Fitting a minibinder to a mycobacterial polyketide cyclase family protein

A lone phenylalanine sits on a loop of this binding site, in company with many arginines and several helical leucines. The target is a Mycobacteriales protein of the polyketide cyclase / dehydrase and lipid transport family, and its partner is a 93-residue minibinder.

Target sequence: MNRVSKVTLTTELPIPAETAAALARKPELMRHVLSPVLRTYRLDVPERIEVGTQGSARFWWFGVIPAWTHHLTIKRLEPTEIYTNEHGGPVRTWNHRLTFEPIDERSCRYTDEIETDDGLHGLLTRAFVRLMFRHRHRRWRKLAQILR

Starting binder: MSDFFDDFDDDDLDSPAGRPARSRRYLRELKKLNREYRKTGSPESLDKLIDYLEEYFKFQEKNPFYDSIEFWKDFDDDLFDPDFGDDDDDDDD

The two are predicted to dock like this:
């Protein structure tokens, strides 16, 4: 059974959209915003990313309990949009779009859209995704406050 | 990674007593680099800021317990958020 679920979360960041988009392209940022819930000790990602780049990371719950190996492929890389196909973990596939819309010169609206093919576990999968991205958005906001 | 800490004085810097001072130094330098980027707008100044942020992230990874405590405090605050019950899937603060 292939059911497609879509989760959308939006937050405002007190930094310019250009700064946020540049940060979002750094693999170390993704490691940072997932911590402490999901940690990886090795990012298997090229230093420079481009369309077609494939990356992976072995995740550990709170750095101690094995979770899964996560894979992604960069499908689109625009000044204010990143789009990836990902797989691994509790979700068979997911498509992830990040967008950064300027509000003014010093702030932006950051949106994560996550499309999942999660079968019979849809409600639990959507709840997990929402909780993880609420956490990621808190980490983003704390970082943006430092850079304001 | 372990090559950066061969002489083990970093154990003292990672201790609870030394860590607040290191953190304040990182934050001070980050704010300085951010001001330089905001003043100039140049790609070079943005690159410097982002490179230093990556070093700051690596420093933070050395003591994940502080991040775990902060995570659970944030989660507990969500349970007492007046808007939490509207739609558990919707959080736009």

All structures and binding effects here are computed, not measured at the bench. Each design is compared with the template, the best binder so far. Residues belong to the binder unless marked as the target's.

1. Q: What does Leu49Glu/Leu53Phe/Glu54Ala/Lys58Val do to target engagement? A: Predicted engagement is far weaker. In the template's helix 2, Leu53 rests on target Leu147 and Glu54 on target Glu28, while Leu49 and Lys58 only graze those residues. The new binder cannot be placed reliably, so contacts cannot single out a cause.

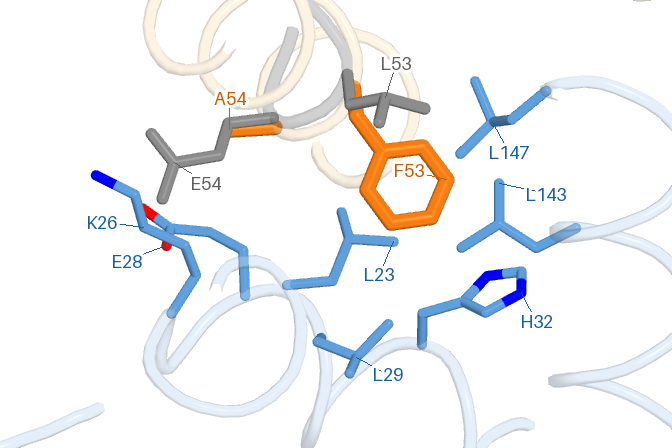
Leu53Phe/Glu54Ala, with old side chains in gray, new ones in orange, and target residues including Glu28 and Leu147 in blue. Each close-up shows one of several predicted models, with close polar atoms joined by dashes; the description keeps to bonds found in a majority of the models.

2. Q: Would Leu46His tighten or loosen the grip? A: It is predicted to tighten it. Leu46, in helix 2, only brushes target Thr19 and Ala22, whereas histidine hydrogen-bonds to that threonine. The binder also shifts, bringing Glu54 into a salt bridge with target Lys26, Phe57 onto target Leu23 and Lys58 onto target Glu28, all of which may help. This becomes the template.

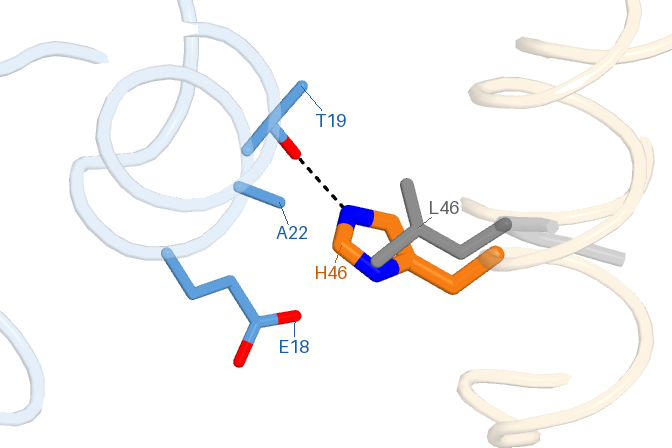
Leu46His beside target Glu18, Thr19 and Ala22.

3. Q: Does Leu27Tyr/Pro64Glu/Asp81Trp compromise binding? A: Yes, modelled binding suffers. Tyr27 keeps helix 1 against target Ile146, Glu64 adds a salt bridge to target Arg39, and loop position 81 stays unengaged. These contacts do not explain the decline.

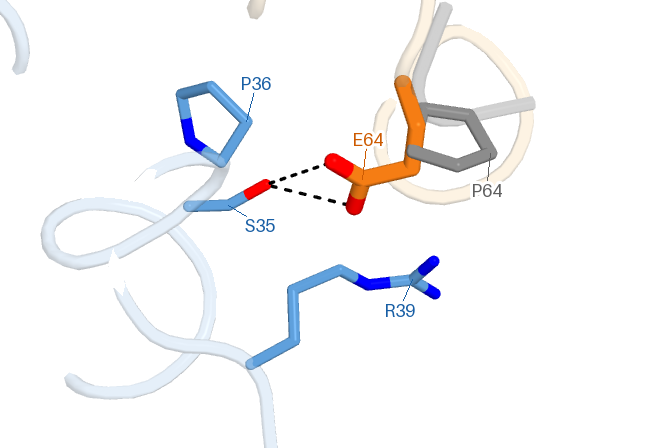
Pro64Glu with target Ser35, Pro36 and Arg39.

4. Q: Does Phe75Gln/Asp78Ser/Asp81Asn weaken the interaction? A: No, the computed interaction is essentially unaffected. Ser78 gives up a helix 3 salt bridge to target Arg138, and Gln75 and Asn81 gain only glancing contacts. A new bridge from Asp67 to target Arg39 may compensate. The template stays.

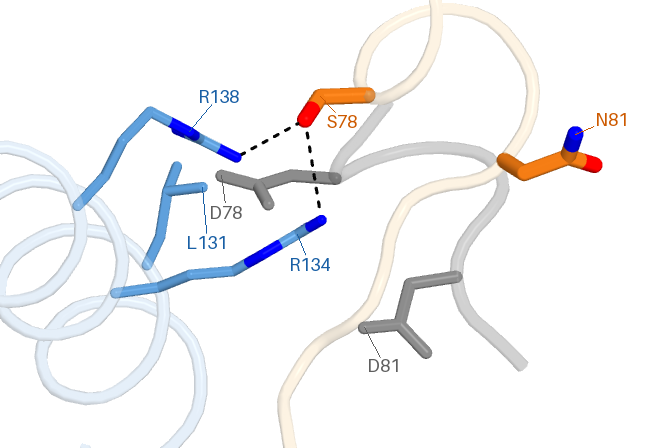
Asp78Ser/Asp81Asn with target Leu131, Arg134 and Arg138.

5. Q: How does Leu27Ile/Leu30Ile/Glu61Leu affect engagement? A: Stronger engagement is predicted. Both helix 1 isoleucines lie against target Ile146, as the leucines did. Leu61, in helix 2, loses the salt bridge to target Arg39 but keeps the backbone hydrogen bond to it and the packing on target Arg31. The bridge looks dispensable, though no single replacement can claim the gain. All three enter the template.

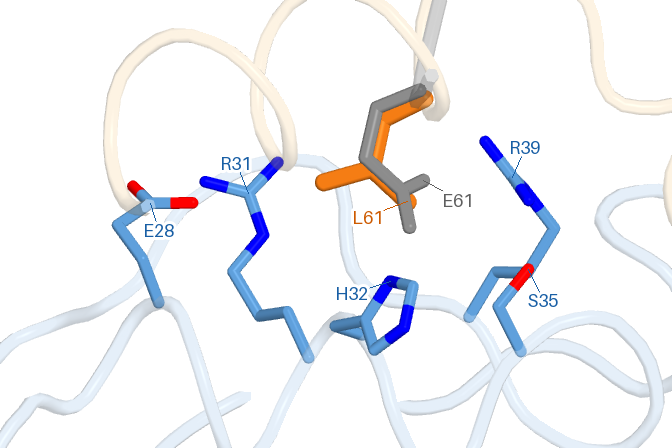
Glu61Leu near target Arg31, His32 and Arg39.

6. Q: Would Asp74Trp tighten or loosen the grip? A: It loosens the modelled grip greatly. Asp74, in helix 3, lies against target Arg138 and pairs with target Lys142. Bulky, neutral tryptophan cannot form that salt bridge and merely skims target Ile146. The binder shifts, and Ile27, Pro64 and Phe71 lose contacts too.

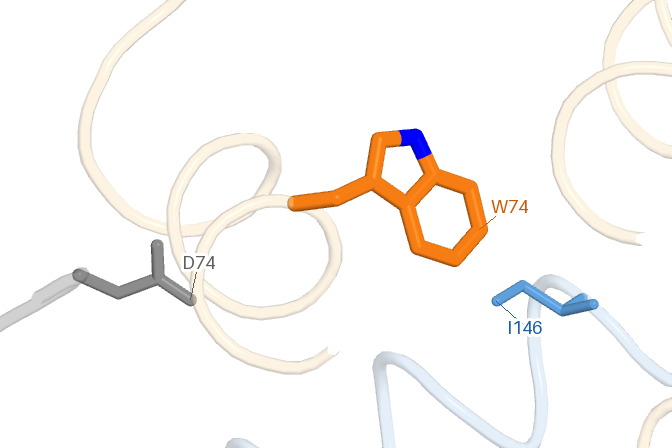
Asp74Trp with target Ile146, the old binder overlaid on the new pose.

7. Q: Does Asp92Asn compromise binding? A: No, predicted binding is intact. Asp92, in the tail, has no lasting partner, and asparagine only grazes target Thr8 and Arg130. Asp78 loses its bridge to target Arg134 at no evident cost. The template stays.

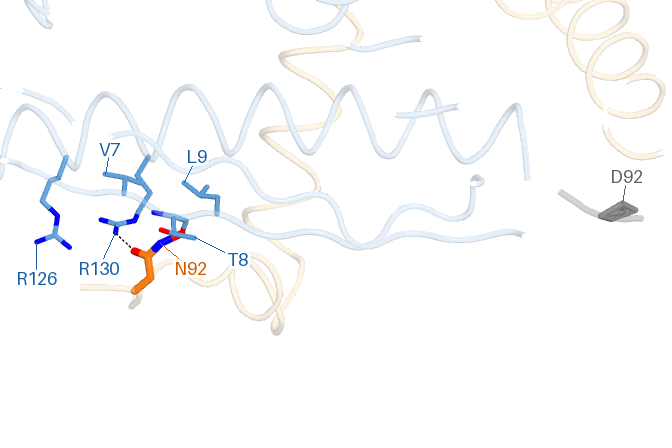
Asp92Asn near target Thr8 and Arg130, the old binder overlaid on the new pose.

8. Q: Does Lys31Ser weaken the interaction? A: Yes, the computed interaction is far weaker. Either side chain at this helix 1 position hardly reaches target Ile146, so local contacts explain little. Elsewhere, Phe57, Asp67 and Asp78 lose contacts with target Leu23, Pro36 and Arg134, respectively. Serine favors helices less than lysine does, so the effect may be indirect.

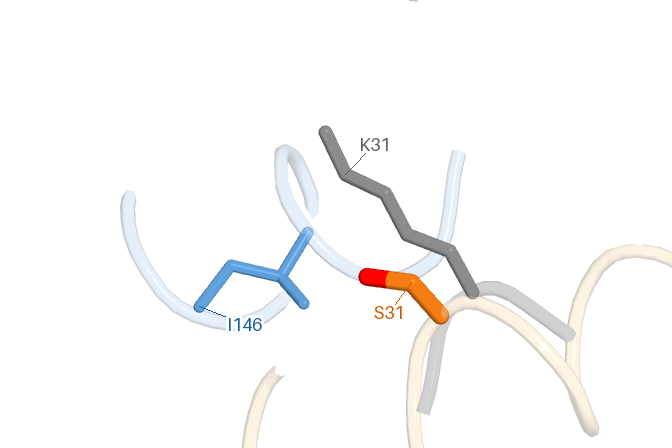
Lys31Ser beside target Ile146.

9. Q: What follows from Ile50Asn for engagement? A: Much weaker engagement is expected. Ile50, in helix 2, nestles among target Ala22, Leu23 and Lys26, while asparagine only brushes the lysine. Hydrogen bonds from Tyr37 to target Glu18 and from His46 to target Thr19 also vanish. A polar amide seems ill suited to this largely nonpolar patch.

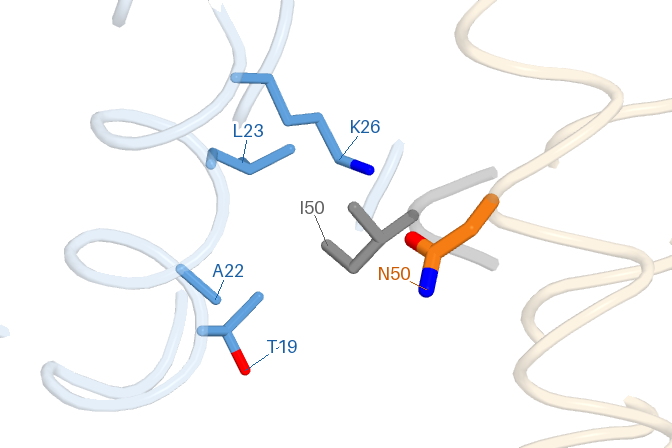
Ile50Asn with target Thr19, Ala22, Leu23 and Lys26.

10. Q: Would Arg38Lys/Phe57Met/Asp90Leu/Asp92Asn tighten or loosen the grip? A: The predicted grip tightens. Lys38 stays near the like-charged target Arg106 but no longer presses against it. Flexible Met57 retains helix 2's contacts with target Glu28, Leu29, His32 and Leu143, releasing target Leu23. In the tail, Leu90 newly meets target Arg130 and Asn92 stays free. Asp51 also gains a bridge to target Lys26, and Tyr56 meets target Leu143. The credit cannot be divided, and all four replacements join the template.

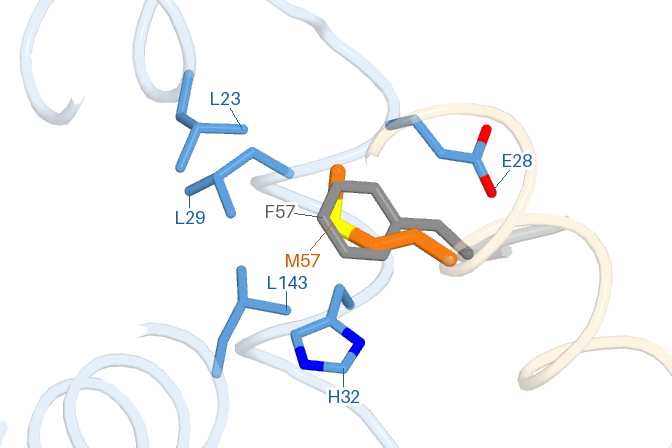
Phe57Met among target Leu23, Glu28, Leu29, His32 and Leu143.

11. Q: Does Leu53His compromise binding? A: Yes, predicted binding is compromised. Leu53 sits against target Leu23 and Leu147. Histidine keeps both and adds target Leu143, but placing a polar ring among three leucines probably costs more than the contact returns.

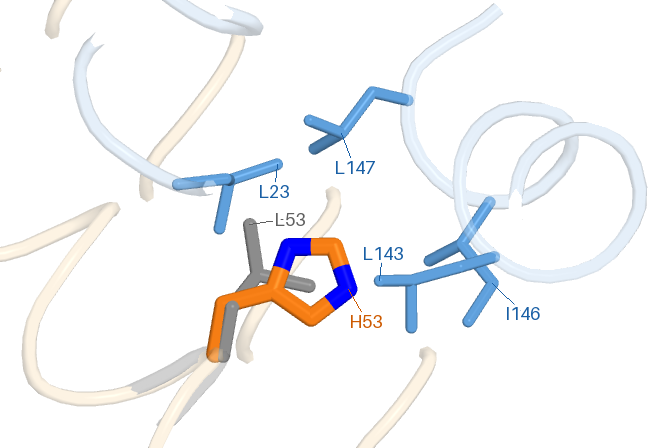
Leu53His with target Leu23, Leu143, Ile146 and Leu147.

12. Q: Does Leu53Thr weaken the interaction? A: No, the modelled interaction is about the same. Threonine holds target Leu23 and releases target Leu147, which Ile30 picks up. It is polar too, but its small size and methyl group may make it easier to accommodate than histidine. The template keeps leucine.

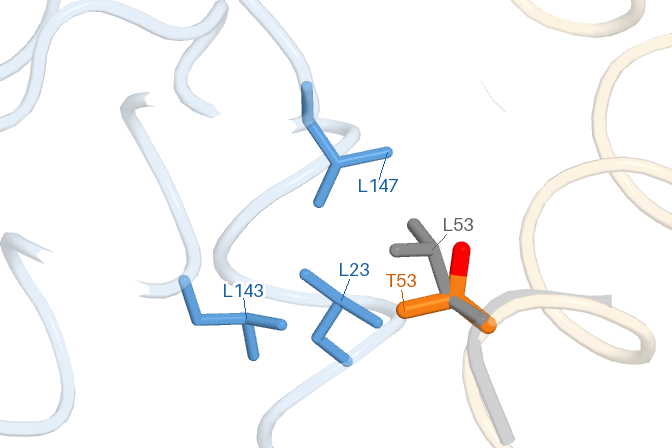
Leu53Thr with target Leu23, Leu143 and Leu147.

13. Q: What does Asn34Gly/Met57Ala/Leu90Trp do to engagement? A: Weaker engagement is predicted. Gly34, in helix 1, loses asparagine's hydrogen bond to the backbone of target Leu147. Ala57 retains only target His32, and Trp90 meets target Arg130 as leucine did. Either shortened side chain could be responsible, but neither is tested alone.

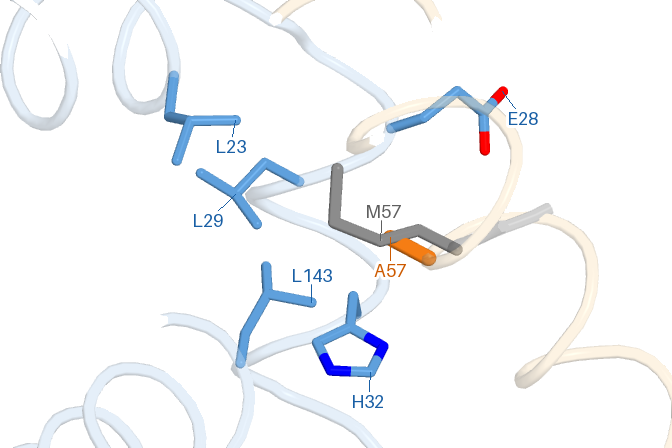
Met57Ala with target Glu28, Leu29, His32 and Leu143.

14. Q: Would Asp93Phe tighten or loosen the grip? A: Neither, according to the prediction. The binder's last residue finds no stable partner as either aspartate or phenylalanine, and the template is unchanged.

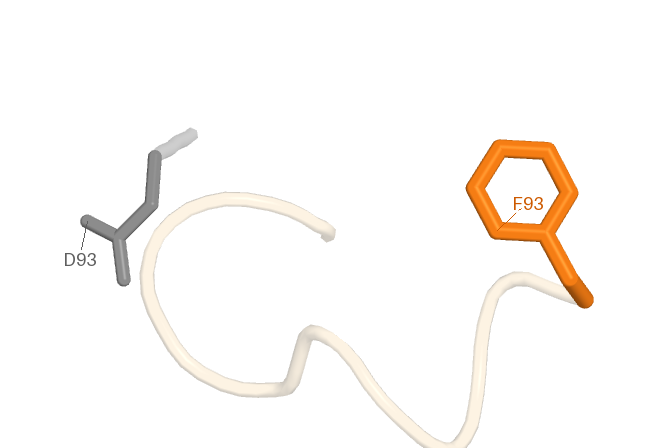
Asp93Phe, the old binder overlaid on the new pose, with no target residue near enough to draw.

15. Q: Does Tyr56Glu/Lys58Glu/Asp67Glu/Asp89Ile compromise binding? A: Yes, computed binding falls sharply. In helix 2, Glu56 loses tyrosine's contact with target Leu143, and Glu58 puts a negative charge beside target Glu28. Glu67 keeps its helix 3 contacts and adds a bridge to target Arg39, while Ile89 loses a faint touch on target Arg130. Lost packing and repulsion plausibly outweigh the added bridge.

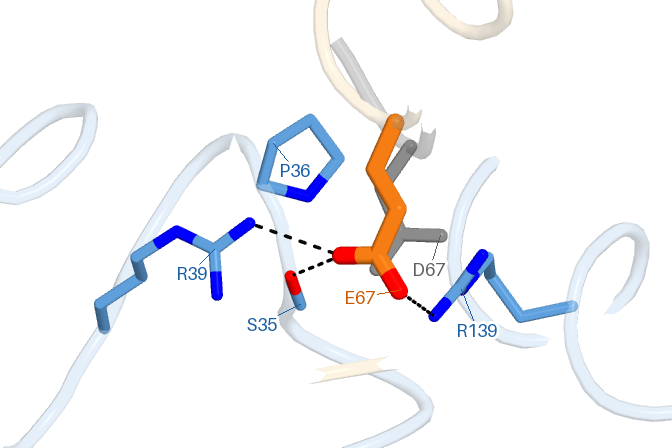
Asp67Glu with target Ser35, Pro36, Arg39 and Arg139.

16. Q: Does Ile30Leu/Lys38Arg/Asp88Asn weaken the interaction? A: No, essentially no change is predicted. Position 30 still meets target Ile146, and position 88 stays free. Arg38 hydrogen-bonds to the backbone of target Leu147 but presses against the positive target Arg106, effects that may cancel. The template stays.

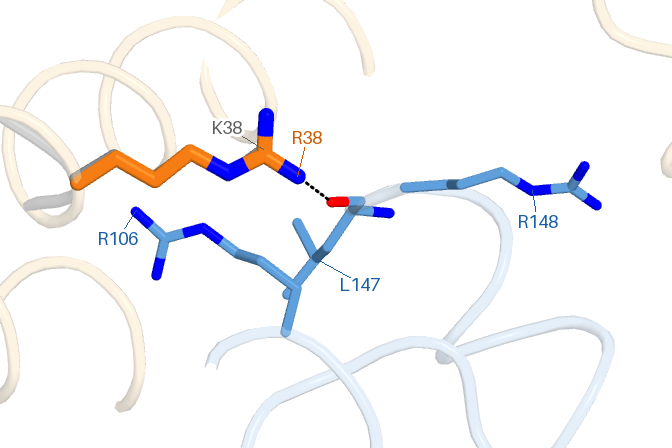
Lys38Arg with target Arg106, Leu147 and Arg148.

17. Q: How does Phe80Tyr affect engagement? A: Expected engagement is about the same. Neither ring at this helix 3 position makes lasting contact with the target, and the replacement is not kept.

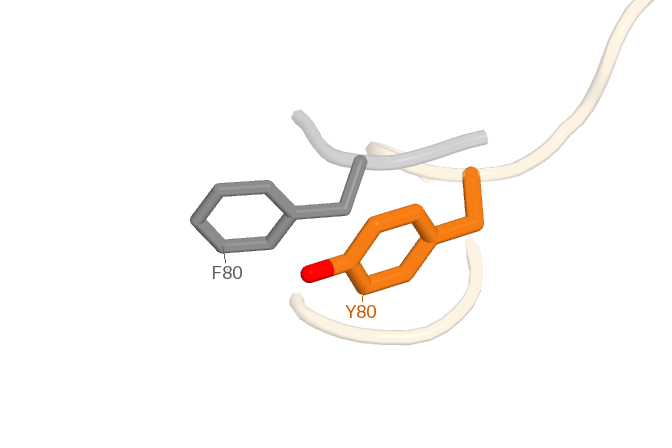
Phe80Tyr, the old binder overlaid on the new pose, with no target residue within drawing range.

18. Q: Would Ile27Asn/Lys31Ile/Glu54Gln tighten or loosen the grip? A: It is predicted to loosen it. Positions 27 and 31 both lose touch with target Ile146. Neutral Gln54 still lies against target Lys26 but forfeits the salt bridge, and Asp51's bridge to that lysine goes too. Lost packing and lost charge pairing may both contribute.

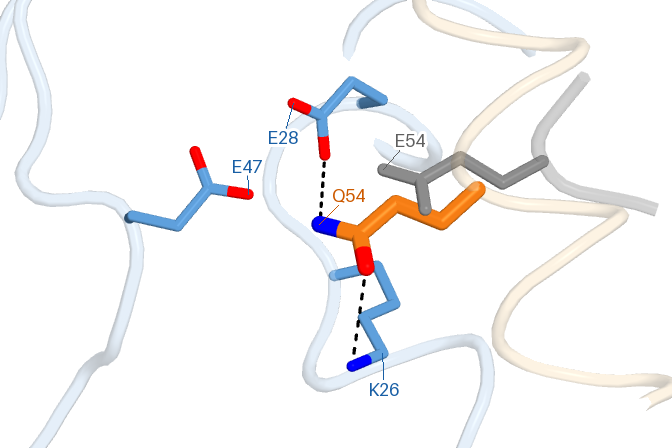
Glu54Gln with target Lys26, Glu28 and Glu47.

The best binder overall is design 10, predicted to bind far better than the start. It carries Leu27Ile/Leu30Ile/Arg38Lys/Leu46His/Phe57Met/Glu61Leu/Asp90Leu/Asp92Asn.

Final binder: MSDFFDDFDDDDLDSPAGRPARSRRYIREIKKLNREYKKTGSPESHDKLIDYLEEYMKFQLKNPFYDSIEFWKDFDDDLFDPDFGDDDDLDND

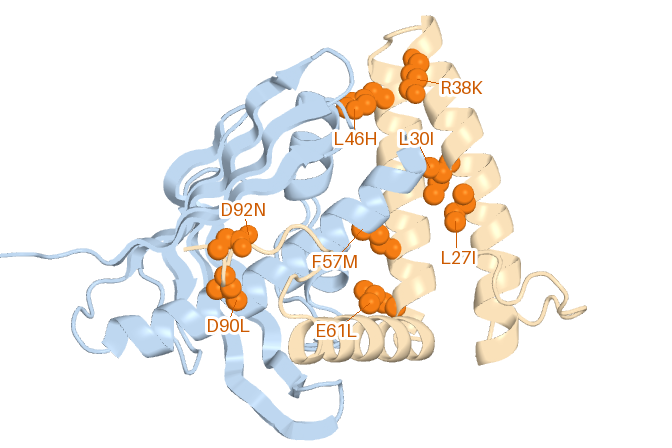
The final complex, with the target pale blue, the binder pale orange and side chains that differ from the start as orange spheres.

For this target, the predictions favor a nonpolar center: Ile50 against target Ala22 and Leu23, leucine or compact threonine at 53, a long hydrophobic side chain at 57, and aliphatic residues at 27 and 30 against target Ile146. Tyr56 covers target Leu143, and histidine at 46 supplies a hydrogen bond to target Thr19. Phe71 and Trp72 meet the site's lone phenylalanine, target Phe62, though no design tests them.

Around that center, they favor acids facing the target's positive charges: Asp74 at target Arg138 and Lys142 and, less directly tested, Asp51 and Glu54 at target Lys26. Positions 80, 92 and 93 tolerate the replacements tried. The clearest things to avoid are asparagine at 50, histidine at 53, tryptophan at 74 and serine in place of Lys31. Acids at 56 and 58 are also suspect, although they appear only in combination.